Biochemist: The target is UPF0738 protein SAHV_0999 from Staphylococcus aureus: MRLYINEIKIKDDILYCYTEDSIKGLSEVGQMLVDSDNYAFAYTLDDGKAYAYLIFVQETWTMLHENTTKKIIINDELELTEFHQELTYILDNIKGNNNYGKEFVATVEETFDIE

The starting nanobody, numbered sequentially along its chain, is: QVQLVESGGGLVQAGGSLRLSCAASGRTIIFQAMGWYRQAPGKQRELVAAITIDGRTEYGDFVKGRFTISRGNAKNTVYLQMNSLSVEDTAVYYCAASRELVLEGDDLWSVPYEYWGQGTQVTVSS

A model of the two together, with the target as the first chain:
Amino acid sequence: MRLYINEIKIKDDILYCYTEDSIKGLSEVGQMLVDSDNYAFAYTLDDGKAYAYLIFVQETWTMLHENTTKKIIINDELELTEFHQELTYILDNIKGNNNYGKEFVATVEETFDIE
Amino acid sequence: QVQLVESGGGLVQAGGSLRLSCAASGRTIIFQAMGWYRQAPGKQRELVAAITIDGRTEYGDFVKGRFTISRGNAKNTVYLQMNSLSVEDTAVYYCAASRELVLEGDDLWSVPYEYWGQGTQVTVSS
């Protein structure tokens, strides 16, 4: 199940992120995945039985990069406590790694100021 | 850093069997896909078998039902049971894994595998 983030609001030390889908019954797993074909990152949730994925599409990346010290709260109800650490891990893995695809890697490196 | 470590390679007579194992070391990661590639001298690396976190499998055409891929209970361990081996199976076998989100119906051939082992030699004698 894919849950797309379609709005982000900044207030104080918090990024309030919204998806149109319900997140009731979902807890964070916390592992970040890559969807290189669609230029997105997926933060893993589960309901105790199956995985669900919060999708952060390319349009969200600049705001995420500019706000690395802020808490991430989804639909006013779920904090993503591992988000920034996991994003850092996956960006380090993408850096210079053309196994992800050269165009994708270049886009990520430019957007997140990696060099 | 995560490292993939292969084991179980070696010398075997044609018609024989081997079981390869691969495990991740370091930080606990649940990979979306894991698999085996092989490379014989003078040839390109080719997919042998791959398996997703939910158990979907794909095999290279040359496997022809002789090999079976499976995941261990730890979800970051993968096995390859190789039966009816022939001289053409002689190669270095590499474990590979991916944190790439895998869609239902995607070819596991096209998954970008970001993690690779050092390889284990399999040699089949006639």
């Amino acid at each position: 199940m894919r849950l797309y983030i379609n709005e982000i609001k900044i207030k104080d030390d918090i990024l309030y992120c919204y998806t149109e889908d319900s997140i009731k019954g979902l807890s964070e797993v916390g592992q970040m995945l890559v969807d290189s074909d669609n230029y997105a990152f997926a933060y893993t949730l589960d309901d105790g039985k199956a995985y669900a994925y919060l999708i952060f599409v390319q349009e969200t990346w600049t705001m995420l990069h500019e706000n690395t010290t802020k808490k991430i709260i989804i639909n006013d109800e779920l904090e993503l406590t591992e988000f920034h650490q996991e994003l850092t891990y996956i960006l380090d893995n993408i850096k210079g790694n053309n196994n992800y695809g050269k165009e994708f890697v270049a886009t990520v490196e430019e957007t997140f100021d990696i060099e | 850093q995560v490292q993939l470590v292969e084991s179980g390679g070696g010398l075997v007579q044609a018609g024989g069997s081997l079981r390869l194992s691969c495990a991740a070391s370091g930080r606990t990661i649940i990979f979306q896909a894991m698999g085996w590639y092989r490379q014989a001298p003078g040839k390109q690396r080719e997919l042998v078998a791959a398996i997703t976190i939910d158990g979907r499998t794909e095999y290279g055409d040359f496997v022809k039902g002789r090999f079976t891929i499976s995941r261990g209970n730890a979800k970051n361990t993968v096995y390859l049971q190789m039966n009816s081996l022939s001289v053409e199976d002689t190669a270095v076998y590499y474990c590979a894994a991916s944190r790439e989100l895998v869609l239902e119906g995607d070819d596991l051939w096209s998954v970008p595998y970001e993690y690779w082992g050092q390889g284990t030699q399999v040699t089949v004698s006639s």

Structural biologist: Nothing here is measured in a lab; the structures are computed, and each effect is judged by how the predicted interface scores.

Biochemist: What does p.Thr28Asn do in the binder's CDR1?

Structural biologist: It is predicted to improve binding and becomes the current lead. Neither residue touches the target consistently, so the benefit may be indirect: binder Ile30 now rests against target Gln31, and binder Glu114 gains backbone hydrogen bonds to target Asn97 and Asn99.

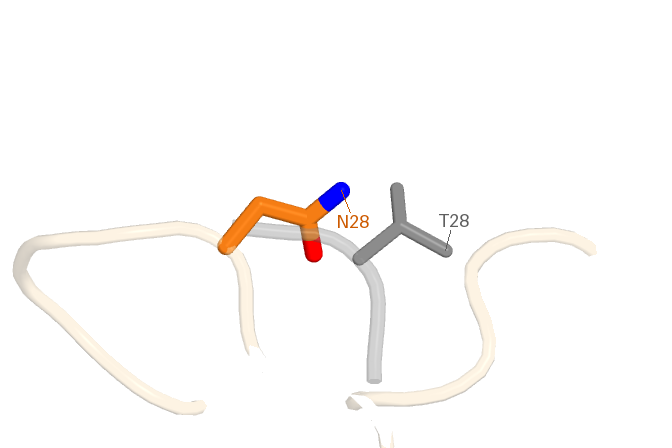
Binder p.Thr28Asn, with the old side chain gray and the new orange; target residues, otherwise blue, are too distant to draw. Only one of the repeated predictions is pictured each time, with dashes for its possible hydrogen bonds; the description keeps to bonds found in a majority of the models.

Biochemist: And p.Arg99Gln, in CDR3?

Structural biologist: Predicted affinity falls. Glutamine keeps the backbone pairing with target Val34 and the contact with Ile90, and adds a hydrogen bond to Asn93. Being shorter and neutral, it gives up arginine's salt bridge to target Glu86 and bond to the Met32 backbone.

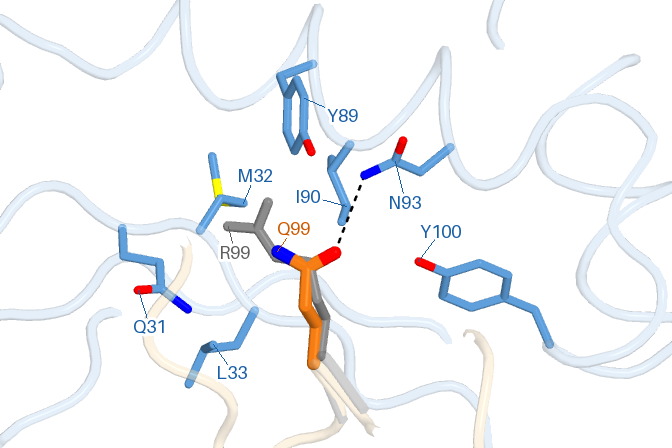
Binder p.Arg99Gln beside target Met32, Ile90 and Asn93.

Biochemist: What about p.Arg99Asn?

Structural biologist: This design is slightly superior by the score and is carried forward. Of arginine's contacts, only the backbone pairing with target Val34 survives. That salt bridge therefore seems dispensable, though the contacts don't explain why asparagine beats glutamine.

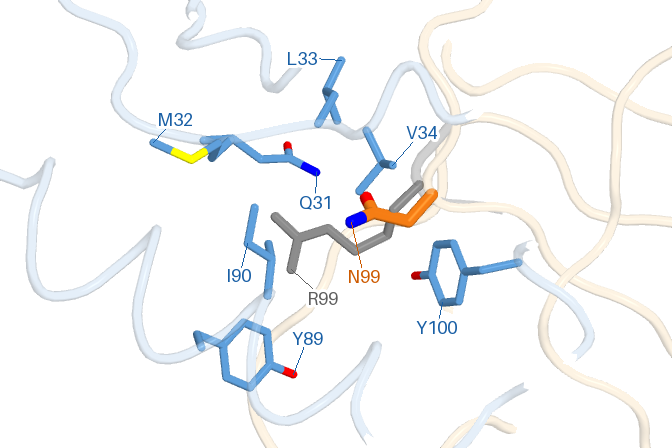
Binder p.Arg99Asn beside target Met32, Val34 and Ile90.

Biochemist: How does p.Phe31Pro in CDR1 fare with p.Glu114Asp in CDR3?

Structural biologist: The pair is predicted to weaken binding. Binder position 31 has no stable contact before or after. At 114, backbone bonds to target Asn97 and Asn99 give way to hydrogen bonds with Asn93 and Tyr100. Proline might constrain CDR1 unfavorably, but the two effects can't be separated.

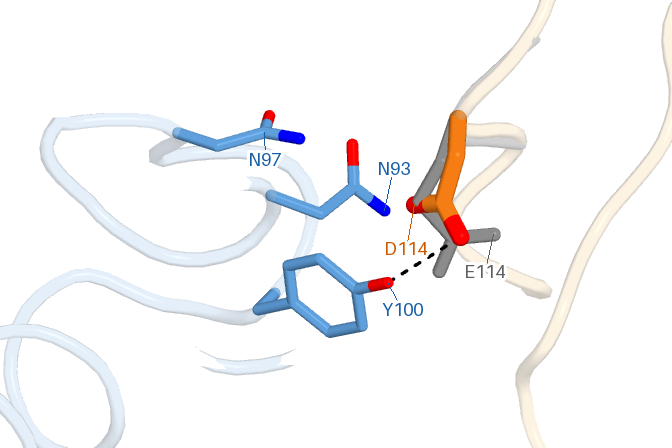
Binder p.Glu114Asp near target Asn93, Asn97 and Tyr100, with the old binder overlaid on the new pose.

Biochemist: What happens with p.Asn28Tyr?

Structural biologist: Predicted affinity is about unchanged, so Asn28 stays. Both side chains only graze target Tyr89, suggesting that the larger ring finds little extra surface to cover.

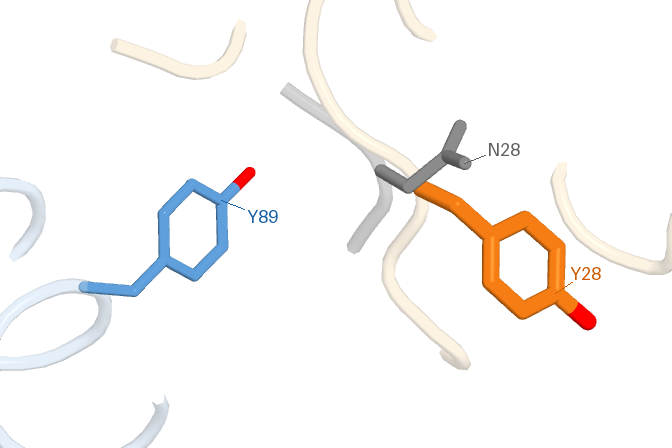
Binder p.Asn28Tyr near target Tyr89.

Biochemist: And p.Asn28Ser together with p.Glu100Val in CDR3?

Structural biologist: That design is far inferior by the score, and its placement on the target is uncertain. In the current lead, binder Glu100 hydrogen-bonds to both the side chain and backbone of target Ser36. Valine's side chain can do neither, a plausible cost, although the serine may contribute.

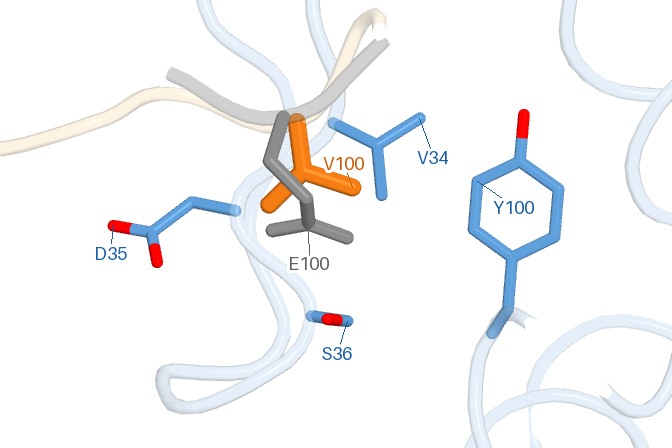
Binder p.Glu100Val with target Val34, Asp35 and Ser36.

Biochemist: What about p.Ile30Glu in CDR1 combined with p.Glu114Asp?

Structural biologist: Predicted affinity rises, and both mutations join the current lead. Binder position 30 trades a backbone bond to target Gln31 for a hydrogen bond to Tyr51, whose hydroxyl suits a carboxylate. Binder Asp114 bonds to target Asn97 and Tyr100. The pose also shifts, bringing binder Arg27 against target Gln31, with a bond to the Met32 backbone and a salt bridge to Glu86. Neither mutation can take sole credit.

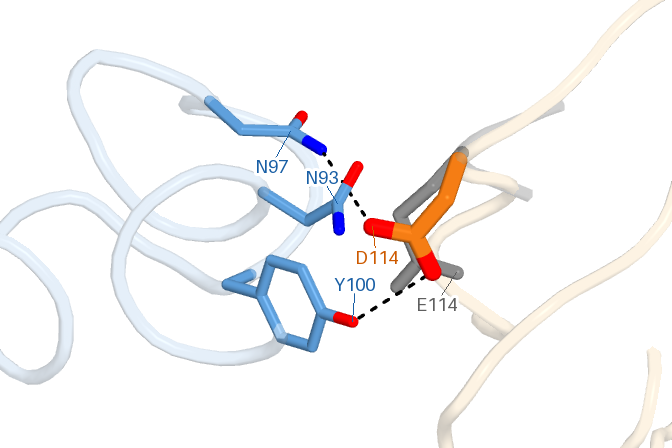
Binder p.Glu114Asp near target Asn93, Asn97 and Tyr100, with the old binder superimposed on the new pose.

Biochemist: How do p.Pro112Leu and p.Asp114Met do together in CDR3?

Structural biologist: They are predicted to impair binding slightly. Leucine lies against target Asn99 and Tyr100, as proline does. Methionine still touches Tyr100 but lacks aspartate's hydrogen bonds to it and Asn97, which may account for the small decline.

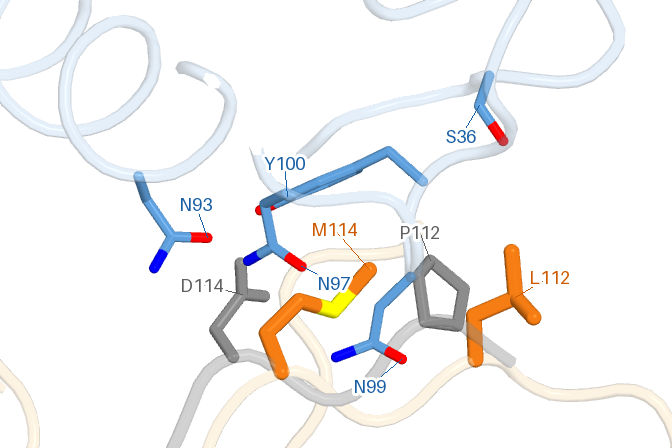
Binder p.Pro112Leu and p.Asp114Met with target Asn97, Asn99 and Tyr100.

Biochemist: And p.Arg27Asp with p.Phe31Tyr, both in CDR1?

Structural biologist: Predicted affinity falls sharply, and no reliable pose emerges. Aspartate puts a negative charge where binder Arg27 pairs with target Glu86, so repulsion is plausible. But binder Phe31 by now nestles against target Val29, Gln31 and Tyr51, where an added hydroxyl might also fit poorly.

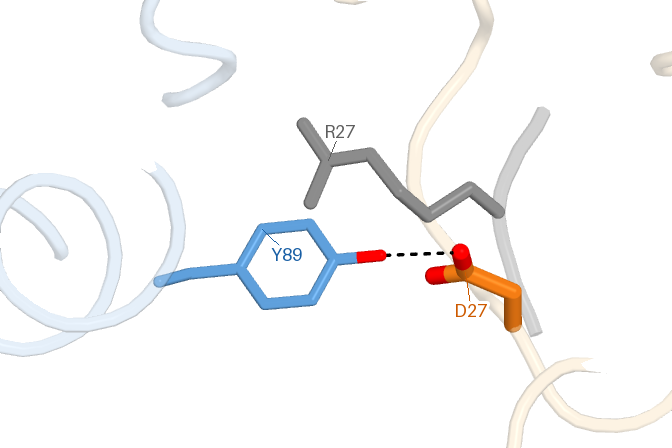
Binder p.Arg27Asp near target Tyr89, with the old binder overlaid on the new pose.

Biochemist: What does the reversion p.Asn99Arg do?

Structural biologist: It is predicted to weaken binding greatly. Arginine regains its salt bridge to target Glu86, but binder Arg27 loses its hold on target Gln31 and the Met32 backbone. The two arginines may compete for one site, which would explain why the choice at 99 matters more now that Arg27 sits there.

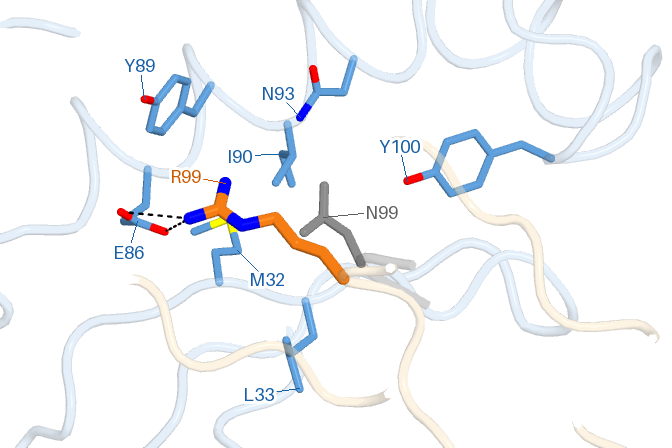
Binder p.Asn99Arg among target Met32, Glu86, Tyr89 and Ile90.

Biochemist: How about p.Tyr115His, in CDR3?

Structural biologist: It is predicted to strengthen binding and becomes the current lead. Tyrosine hydrogen-bonds to target Tyr89 and Asn93; histidine keeps the Tyr89 bond and settles against that residue. Binder Val2 and Asn99 also gain contact with it, although binder Asp114 loses its bond to target Asn97. The smaller ring may let the binder close around Tyr89.

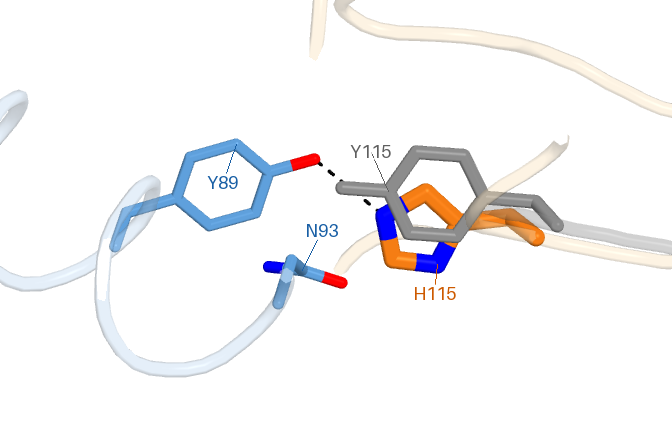
Binder p.Tyr115His beside target Tyr89 and Asn93.

Biochemist: And p.Ile53Leu, in CDR2?

Structural biologist: The design is comparable by the score, so isoleucine stays. Isoleucine only brushes target Leu33 and Tyr53, and leucine only Tyr51 and Tyr53, consistent with a peripheral position.

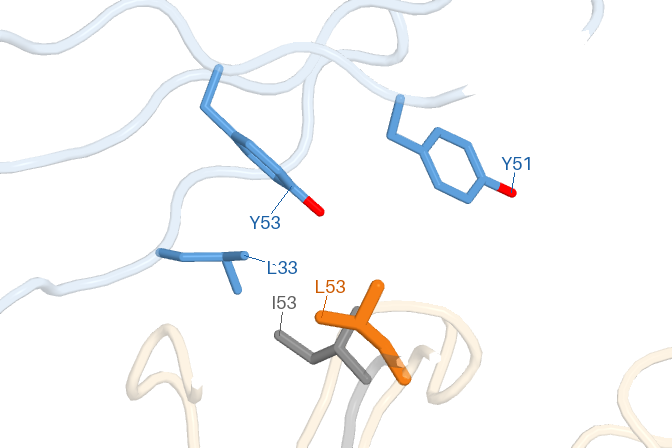
Binder p.Ile53Leu near target Leu33, Tyr51 and Tyr53.

Biochemist: What comes of p.Arg27Tyr?

Structural biologist: It is predicted to impair binding severely. Tyrosine still contacts target Gln31 and Tyr89 and hydrogen-bonds to Glu86, but the salt bridge and the bond to the Met32 backbone disappear. Packing apparently cannot replace arginine's charge and reach.

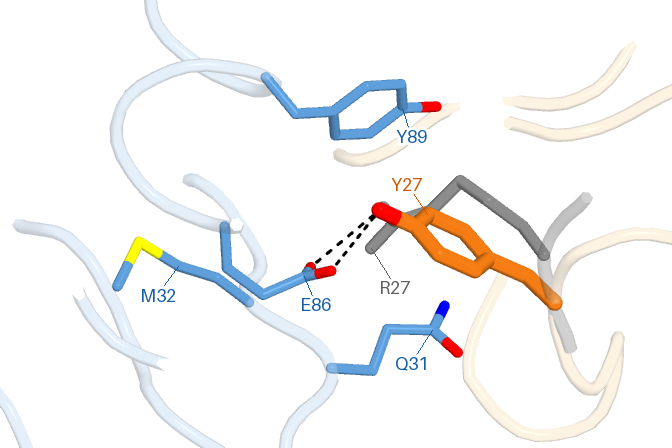
Binder p.Arg27Tyr among target Gln31, Met32, Glu86 and Tyr89.

Biochemist: And p.Phe31Pro with p.Glu100Ile?

Structural biologist: Predicted affinity falls steeply, leaving no trustworthy pose. Proline removes the ring lying against target Val29, Gln31, Thr44 and Tyr51, while isoleucine removes the carboxylate that bonds to target Ser36. Either loss, or both, could be responsible.

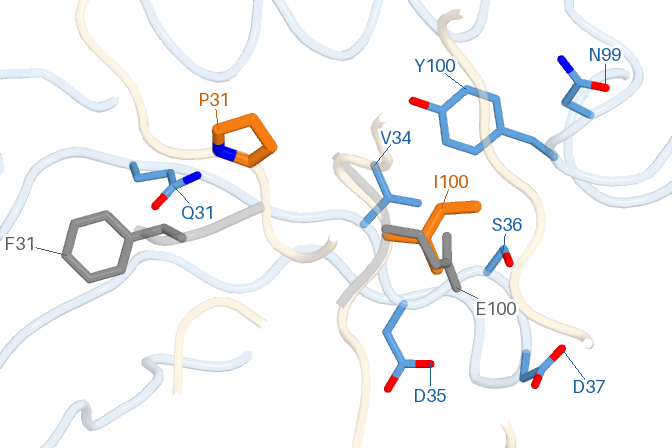
Binder p.Phe31Pro and p.Glu100Ile with target Gln31, Asp35 and Ser36.

Biochemist: Which design is best overall?

Structural biologist: The one carrying p.Thr28Asn, p.Ile30Glu, p.Arg99Asn, p.Glu114Asp and p.Tyr115His. It is far superior to the start by the score, with a confidently predicted interface. Its sequence is: QVQLVESGGGLVQAGGSLRLSCAASGRNIEFQAMGWYRQAPGKQRELVAAITIDGRTEYGDFVKGRFTISRGNAKNTVYLQMNSLSVEDTAVYYCAASNELVLEGDDLWSVPYDHWGQGTQVTVSS

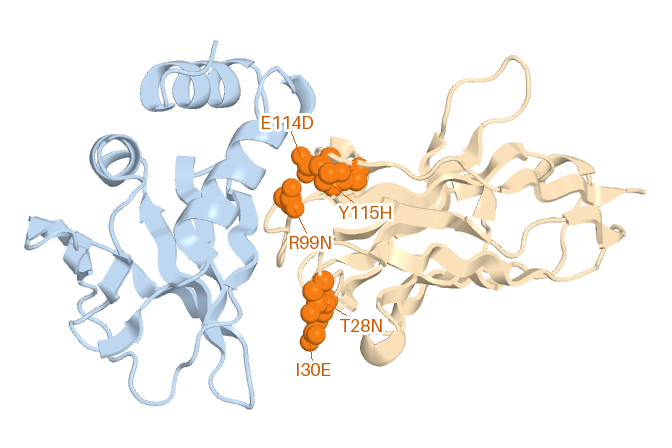
The whole final complex, with the target pale blue, the binder pale orange and side chains that differ from the start as orange spheres.

Biochemist: So what does this target want from a binder?

Structural biologist: In CDR1, the predictions favor arginine at 27, linking target Glu86 to the Met32 backbone. The best design also sets the Phe31 ring and a hydrogen-bonding Glu30 against target Tyr51, though neither is tested alone.

In CDR3, they favor a short amide at 99, whose backbone, like that of binder Leu101, pairs with the target strand at Val34, and histidine at 115 against the target helix at Tyr89. Hydrogen-bond acceptors seem to suit binder positions 100 and 114, facing target Ser36 and Tyr100 respectively.

They argue against replacing binder Arg27 or lengthening the side chain at 99. Proline at 31 and hydrophobic residues at 100 also look best avoided, although that evidence comes only from paired mutations.